The target is an ArsR/SmtB family metalloregulator transcription factor from Actinomycetota.

Target sequence: MMPHNARPVHEAKAVLFRVLGHPARVRILEILADGEQSVGALQAALGLDSSGTSQHLAALRRVGVVESRRAGTSVFYRVDDPRVFDLLSAGRDIIGRRLTTEQSMLVDLRN

Starting nanobody, numbered sequentially along its chain: QVQLVESGGGLVQAGGSLRLSCAASGRTSSIRAMGWFRRAPGKEREFVATIGWLSGKPFYTDSVKGRFTISRDHAKNTVSLQMNSLRPEDTAVYYCAAATPVDNPRLEETYSYWGQGTRVTVSA

Predicted structure:
């Protein structure tokens, strides 16, 4: 959930990025790019206990990045706005360009 | 918007191996899953394997588990399918597929982009 009062956009962006800036939360979003997942499936994929998984999901839900629904005894999470996946892809591209450059420089030094 | 080109099909004897490759071009930044479906003669197209593009999580149909391995290469925008211990019933045209939104990676309807197909024939 974005702040209620009129914040400058750069401050609102910073809040969003701060919430996203945790390895477990990034991983949750990567898995949710495959579609809706139960809390149990997310817990298993993360290797975390149920309270740790729930805390990360709660943080993501508070800023509106994920939504939940109950189906019987299971709780499912999804991403409604797919633009968050564009952010993840951009981050991977930035990291990948840097890694490729370092790899090429190492090869050149060895030759 | 996204073009898919398969390669690596051919004729192989039972027990042999083949590696399929699929290269994506165009607006590839929106891809969220890539994988393989196949159509055997006289049958409907069926799910074989797919990989979550961001997650790296593979999904396989039961009949290929342990024999086929799907992998992705982000730098080259490619997905590959290593097919080992091939059987005559694996004979089919194999289609590369890509999805931008993913709700169920095993369903054909999830995939909006398709390659032309590459034929795999496994002789007894």
């Amino acid at each position: 959930m974005m702040p209620h009062n009129a914040r400058p956009v750069h401050e609102a962006k910073a809040v969003l990025f701060r919430v996203l800036g945790h390895p477990a939360r990034v991983r949750i979003l990567e898995i949710l790019a495959d579609g809706e997942q139960s809390v149990g499936a997310l817990q298993a994929a993360l290797g975390l206990d149920s309270s740790g998984t729930s805390q990360h999901l709660a943080a993501l839900r508070r800023v509106g990045v994920v939504e939940s629904r109950r189906a019987g005894t299971s709780v499912f999470y999804r991403v409604d706005d797919p633009r968050v996946f564009d952010l993840l892809s951009a981050g991977r591209d930035i990291i990948g360009r840097r890694l490729t450059t370092e790899q090429s420089m190492l090869v050149d030094l060895r030759n | 918007q996204v073009q898919l080109v398969e390669s690596g099909g051919g004729l192989v004897q039972a027990g042999g191996s083949l590696r399929l490759s699929c290269a994506a071009s165009g607006r590839t930044s929106s891809i969220r899953a890539m994988g393989w479906f196949r159509r055997a003669p006289g049958k409907e197209r069926e799910f074989v394997a797919t990989i979550g593009w961001l997650s790296g999580k593979p999904f396989y149909t039961d009949s290929v588990k342990g024999r086929f391995t799907i992998s992705r290469d982000h730098a080259k925008n490619t997905v590959s399918l290593q097919m080992n211990s091939l059987r005559p019933e694996d004979t089919a045209v194999y289609y590369c597929a890509a999805a931008t939104p993913v709700d169920n990676p095993r369903l054909e309807e999830t995939y909006s982009y398709w390659g032309q197909g590459t034929r795999v024939t496994v002789s007894a």

All structures and effects on binding described here are computed, not measured.

## Candidate 1: position 32

The starting nanobody is the first template, the best design so far, on which replacements are made. This candidate puts tyrosine in place of Arg32, a CDR1 residue that rests against target Phe85 and forms a salt bridge with target Asp86. The binder bearing it is predicted to engage the target far less tightly than the template does. No reliable pose emerges, but a neutral ring cannot supply the salt bridge, which may explain the loss.

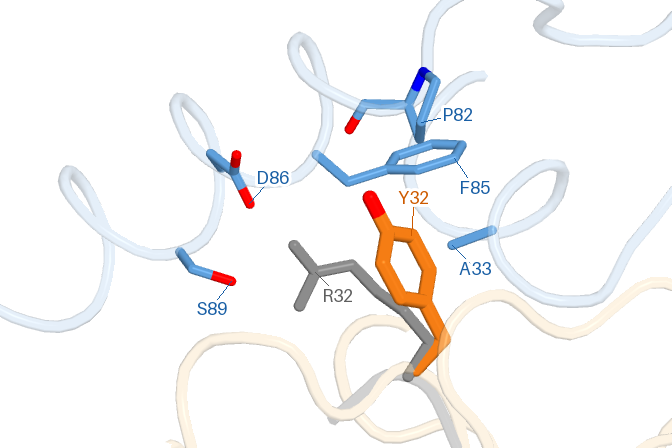
Tyrosine (orange) in place of Arg32 (gray), overlaid on the template's pose, with target Ala33, Pro82, Phe85, Asp86 and Ser89 (blue). Throughout, dashed lines are the polar contacts of just the one model drawn; some don't hold up in repeat predictions, and the text doesn't count them.

## Candidate 2: position 54

Alanine goes in place of Leu54, a CDR2 residue nestled against target Glu30, Ala33 and Phe85. The replacement severely compromises predicted affinity. The binding mode becomes uncertain, and a methyl group is probably too small to cover this largely nonpolar patch.

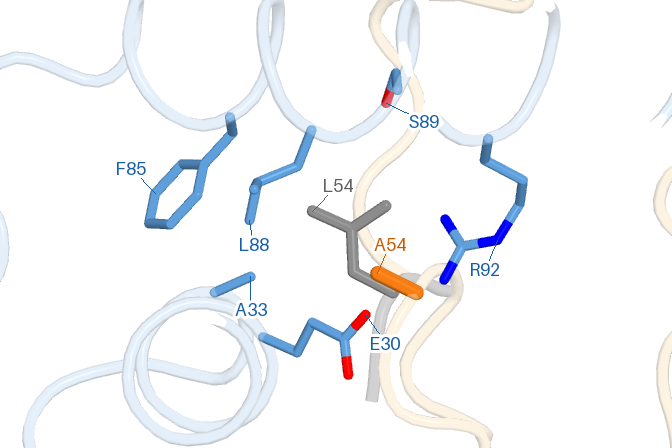
Alanine in place of Leu54, overlaid on the template's pose, with target residues including Glu30, Ala33 and Phe85.

## Candidate 3: positions 52 and 103

Asparagine goes in place of Gly52 in CDR2, and glutamine in place of Asp103 in CDR3. Both original residues graze target Asp34, and Asp103 also brushes target Gly35. As a result of these replacements, computed affinity decreases sharply. The pose is unresolved. Glycine's site may lack room for a side chain, but neither change can be singled out.

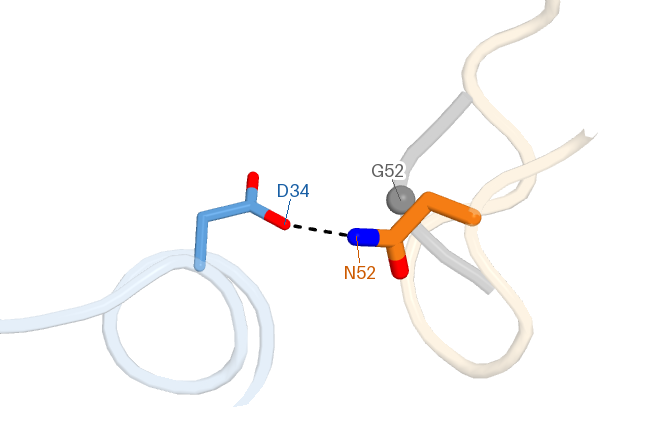
Asparagine in place of Gly52, with target Asp34.

## Candidate 4: positions 55 and 102

This candidate has histidine in place of Ser55 in CDR2 and tyrosine in place of Val102 in CDR3. The serine touches target Ile31, hydrogen-bonds to target Asp34 and makes a backbone hydrogen bond with target Arg27, while the valine leans on that same aspartate. Following these replacements, the binder is expected to bind far more weakly. No dependable pose results. Either larger side chain could crowd the surface around target Asp34.

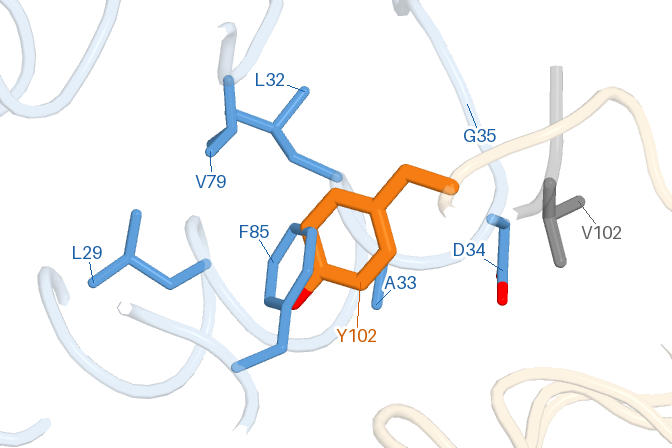
Tyrosine in place of Val102, overlaid on the template's pose, with target residues including Ala33, Asp34 and Gly35.

## Candidate 5: positions 29 and 103

Isoleucine goes in place of Ser29 in CDR1, and arginine in place of Asp103. The serine only skims target Ser89, as the aspartate does target Asp34 and Gly35. With this pair, predicted affinity stays roughly put. Ile29 settles against target Ser89, while Arg103 hardly reaches target Asp34. The added contact seems too modest to matter, although the two effects could cancel. The template is unchanged.

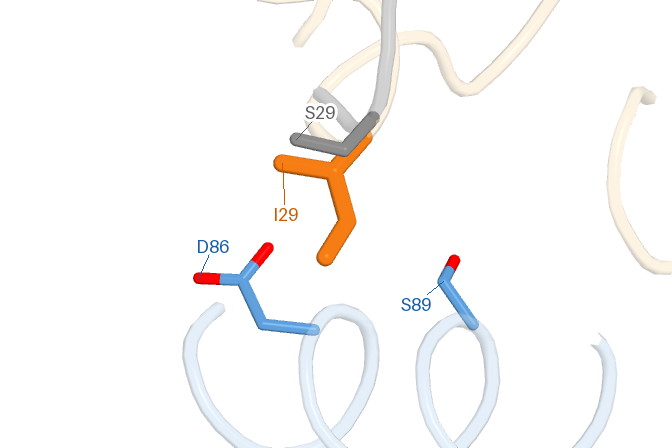
Isoleucine in place of Ser29, with target Asp86 and Ser89.

## Candidate 6: position 53

Phenylalanine goes in place of Trp53, a CDR2 residue in marginal contact with target Arg92. This binder is predicted to engage the target less tightly than the template does. Its placement is uncertain, and so faint an original contact does not explain the loss. The larger ring may support the loop's shape.

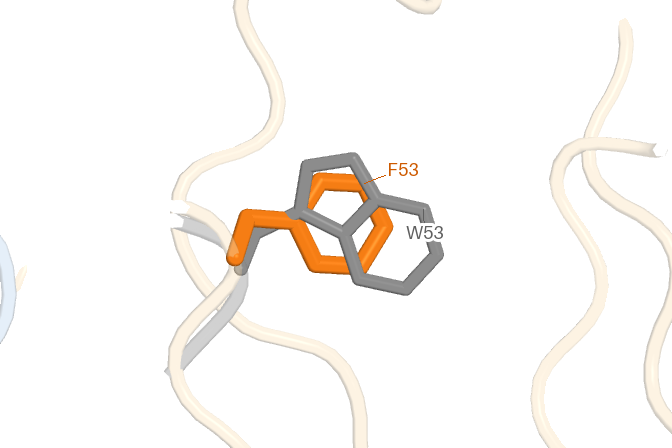
Phenylalanine in place of Trp53, overlaid on the template's pose, with no target residue near enough to draw.

## Candidate 7: positions 54 and 103

Phenylalanine goes in place of Leu54, which contacts target Glu30, Ala33 and Phe85, and glutamate in place of Asp103, at the fringe of target Asp34 and Gly35. The pair compromises modelled affinity. No trustworthy pose is found. A rigid ring may fit the patch less well than branched leucine, though the glutamate could also contribute.

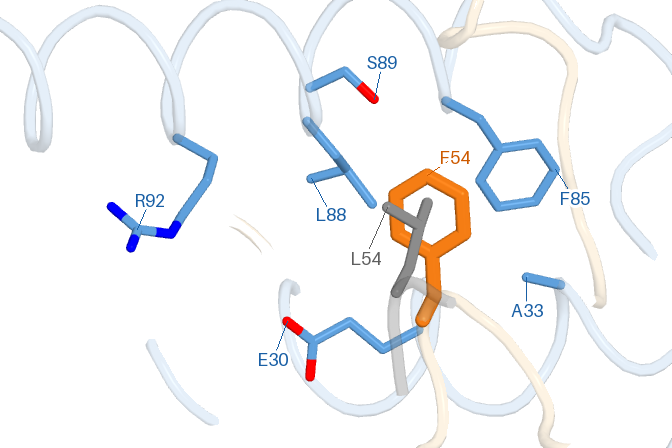
Phenylalanine in place of Leu54, with target residues including Glu30, Ala33 and Phe85.

## Candidate 8: position 55

Asparagine goes in place of Ser55, which touches target Ile31 and hydrogen-bonds with target Arg27 and Asp34. As a result, predicted affinity decreases greatly. The new contacts cannot be assigned. Since asparagine, like the histidine of candidate 4, can form hydrogen bonds, serine's small size and geometry probably matter more than polarity alone.

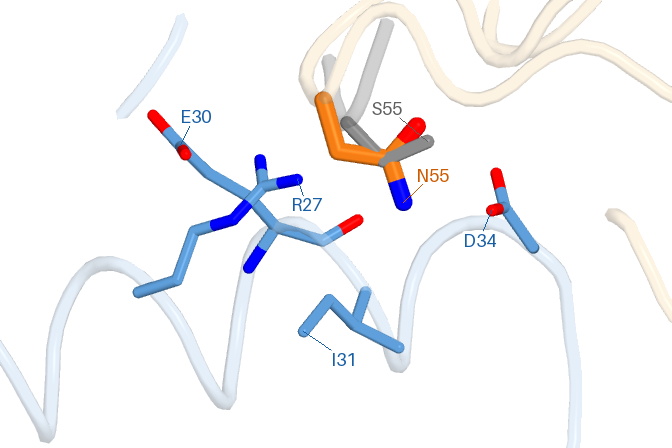
Asparagine in place of Ser55, overlaid on the template's pose, with target Arg27, Glu30, Ile31 and Asp34.

## Candidate 9: position 102

Tyrosine in place of Val102, the neighbor of target Asp34, now appears alone. Following this replacement, the binder is expected to bind more weakly. The pose is again unclear, and the ring may be too bulky. The loss is smaller than in candidate 4, suggesting that His55 adds a penalty there.

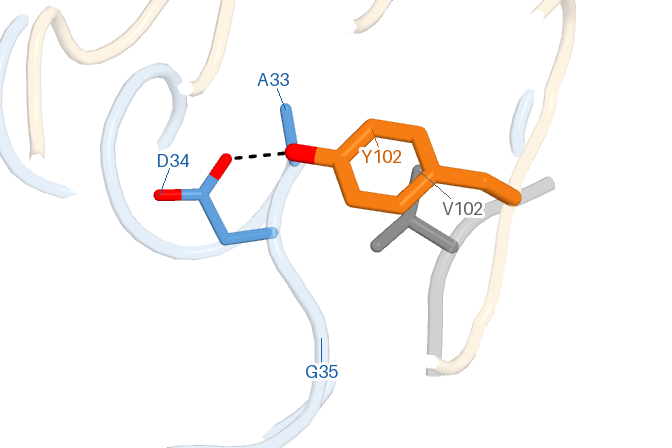
Tyrosine in place of Val102, with target Ala33, Asp34 and Gly35.

## Candidate 10: position 102

Threonine in place of Val102 exchanges a methyl for a hydroxyl in the side chain that meets target Asp34. Predicted affinity stays about where it was, and the template is retained. Thr102 keeps the contact, suggesting that a compact, branched shape is what counts. Elsewhere, framework His74 loses its hydrogen bond to target Arg92 without evident net cost.

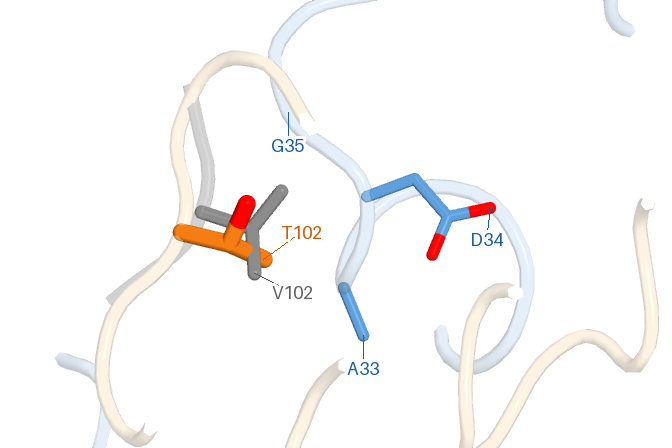
Threonine in place of Val102, with target Ala33, Asp34 and Gly35.

## Candidate 11: position 54

Aspartate goes in place of Leu54, which lies against target Glu30, Ala33 and Phe85. The binder bearing it is predicted to engage the target far less tightly than the template does. No convincing pose emerges. Burying a carboxylate on a nonpolar patch beside a glutamate is probably costly.

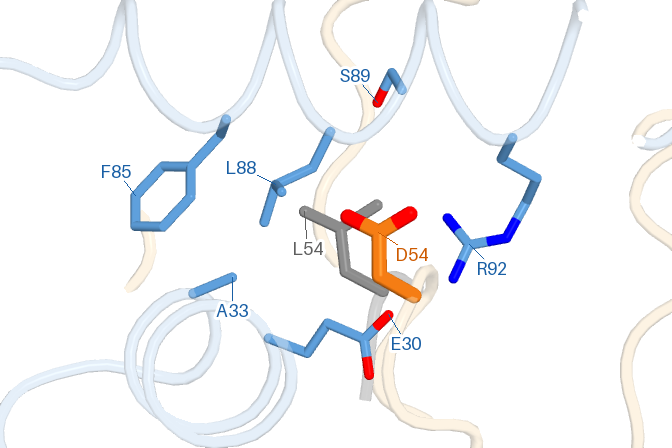
Aspartate in place of Leu54, overlaid on the template's pose, with target residues including Glu30, Ala33 and Phe85.

## Candidate 12: position 29

Phenylalanine goes in place of Ser29, which just reaches target Ser89. The replacement greatly boosts predicted affinity, and this candidate becomes the template. Phe29 lies across target Asp86, Ser89 and Ala90. Its broad ring likely covers helix surface that neither serine nor the isoleucine of candidate 5 can span.

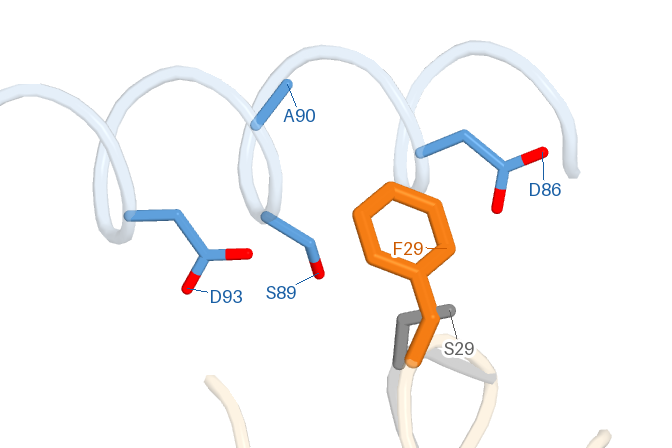
Phenylalanine in place of Ser29, with target Asp86, Ser89, Ala90 and Asp93.

## Candidate 13: position 57

Asparagine goes in place of Lys57, a CDR2 residue in glancing contact with target Arg27 and Asp34. As a result, computed affinity increases, and Asn57 joins Phe29 in the template. The asparagine hydrogen-bonds to target Arg27. A neutral amide plausibly suits that arginine better than another positive charge does.

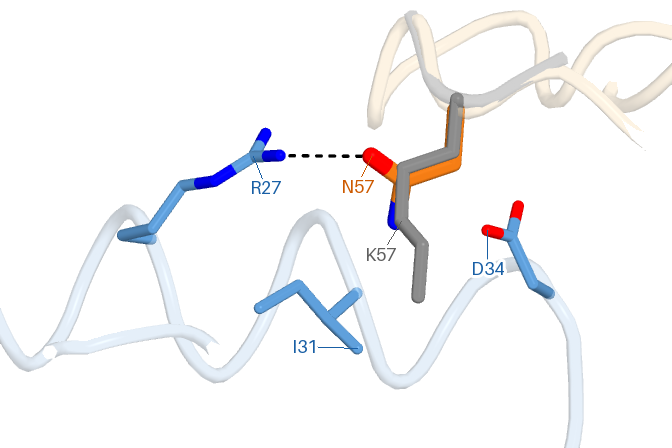
Asparagine in place of Lys57, with target Arg27, Ile31 and Asp34.

## Candidate 14: positions 101 and 103

CDR3 receives valine in place of Pro101, which has no lasting target contact, and arginine in place of Asp103, which brushes target Asp34 and Gly35. Following these replacements, the binder is predicted to bind more strongly, and both enter the template. The contacts at both positions are essentially unchanged and do not explain the gain. Loop shape or charge near target Asp34 may contribute, but neither replacement is tested alone, and candidate 5 carries Arg103 without net benefit.

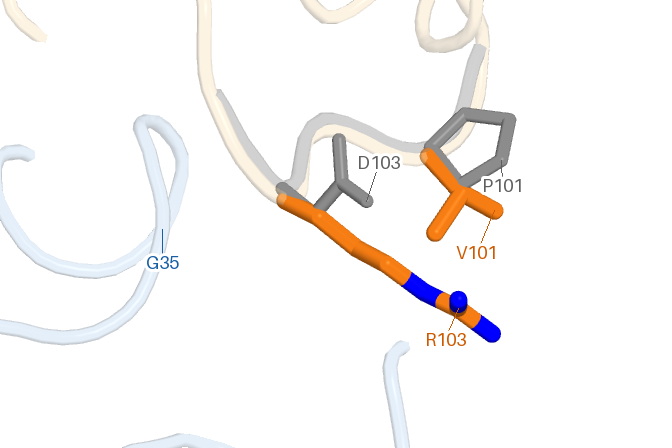
Valine in place of Pro101 and arginine in place of Asp103, with target Gly35.

## Candidate 15: position 54

Proline goes in place of Leu54, which in this template touches target Leu88 as well as Glu30, Ala33 and Phe85. With this replacement, affinity is expected to decrease steeply. The binding mode is unresolved. Proline lacks leucine's reach and may also distort CDR2.

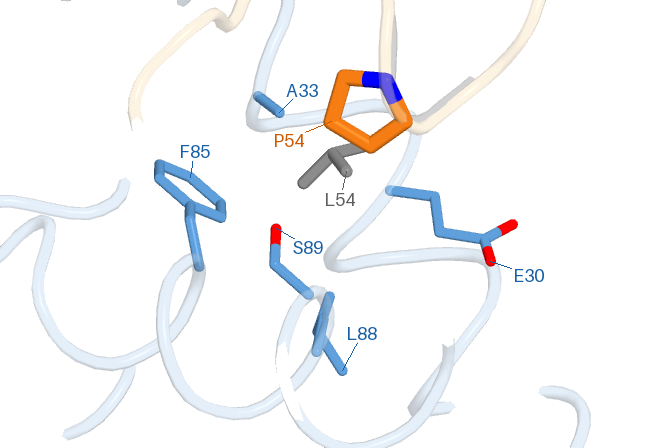
Proline in place of Leu54, overlaid on the template's pose, with target Glu30, Ala33, Phe85, Leu88 and Ser89.

## Candidate 16: position 54

Aspartate in place of Leu54 returns on the current template, where the leucine contacts target Glu30, Ala33, Phe85 and Leu88. This binder is predicted to engage the target far less tightly than the template does. Asp54 forms a salt bridge with target Arg92 and still meets target Glu30 and Ala33, but no longer Phe85 or Leu88. Binder Asn57 shifts its hydrogen bond from target Arg27 to Asp34, and binder His74 loses its bond to target Arg92. The salt bridge apparently cannot repay the lost nonpolar packing.

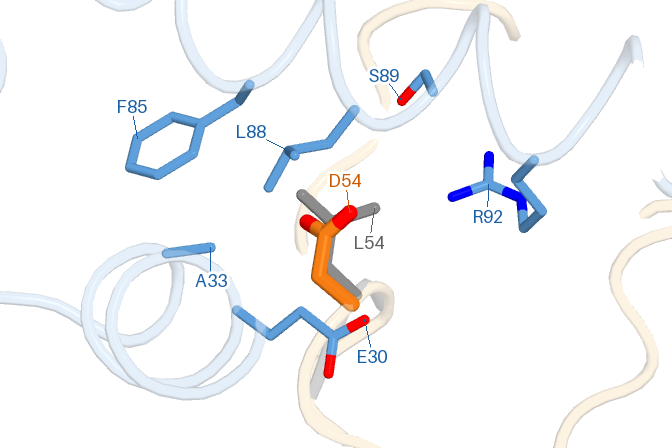
Aspartate in place of Leu54, with target residues including Glu30, Phe85, Leu88 and Arg92.

## What the predictions favor

Candidate 14 is the best design overall, with predicted binding far stronger than the starting nanobody's. It carries Phe29, Asn57, Val101 and Arg103.

Final sequence: QVQLVESGGGLVQAGGSLRLSCAASGRTFSIRAMGWFRRAPGKEREFVATIGWLSGNPFYTDSVKGRFTISRDHAKNTVSLQMNSLRPEDTAVYYCAAATVVRNPRLEETYSYWGQGTRVTVSA

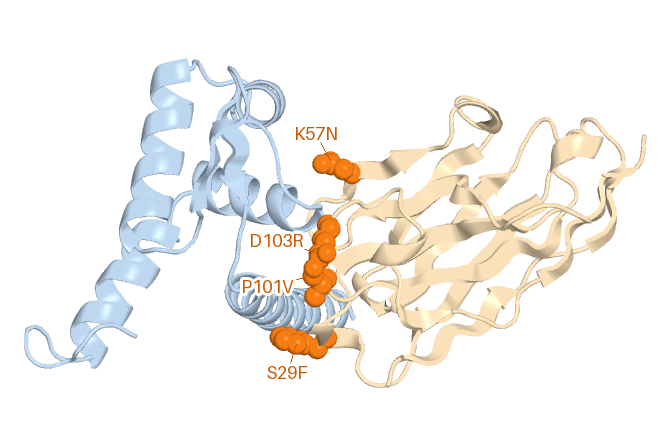
The whole final complex, with the target pale blue, the binder pale orange and side chains that differ from the start as orange spheres.

The predictions favor a binder that covers the target's helices mainly with CDR1 and CDR2. In CDR1, that means a broad aromatic ring at 29, over target Asp86, Ser89 and Ala90, and arginine at 32 to pair with target Asp86. In CDR2, it means leucine at 54 for the patch around target Phe85 and Leu88, a small serine at 55 to bond with target Arg27 and Asp34, and a neutral amide at 57 facing target Arg27. Binder Phe59 and a compact valine or threonine at 102 lie against target Asp34, while binder His74 meets target Arg92.

The models also favor keeping binder Trp53 and taking Val101 and Arg103 as a pair, for reasons the contacts do not reveal. They disfavor tyrosine at 32, extra bulk at 55 or 102 and, most consistently, exchanging Leu54 for a shorter or acidic side chain.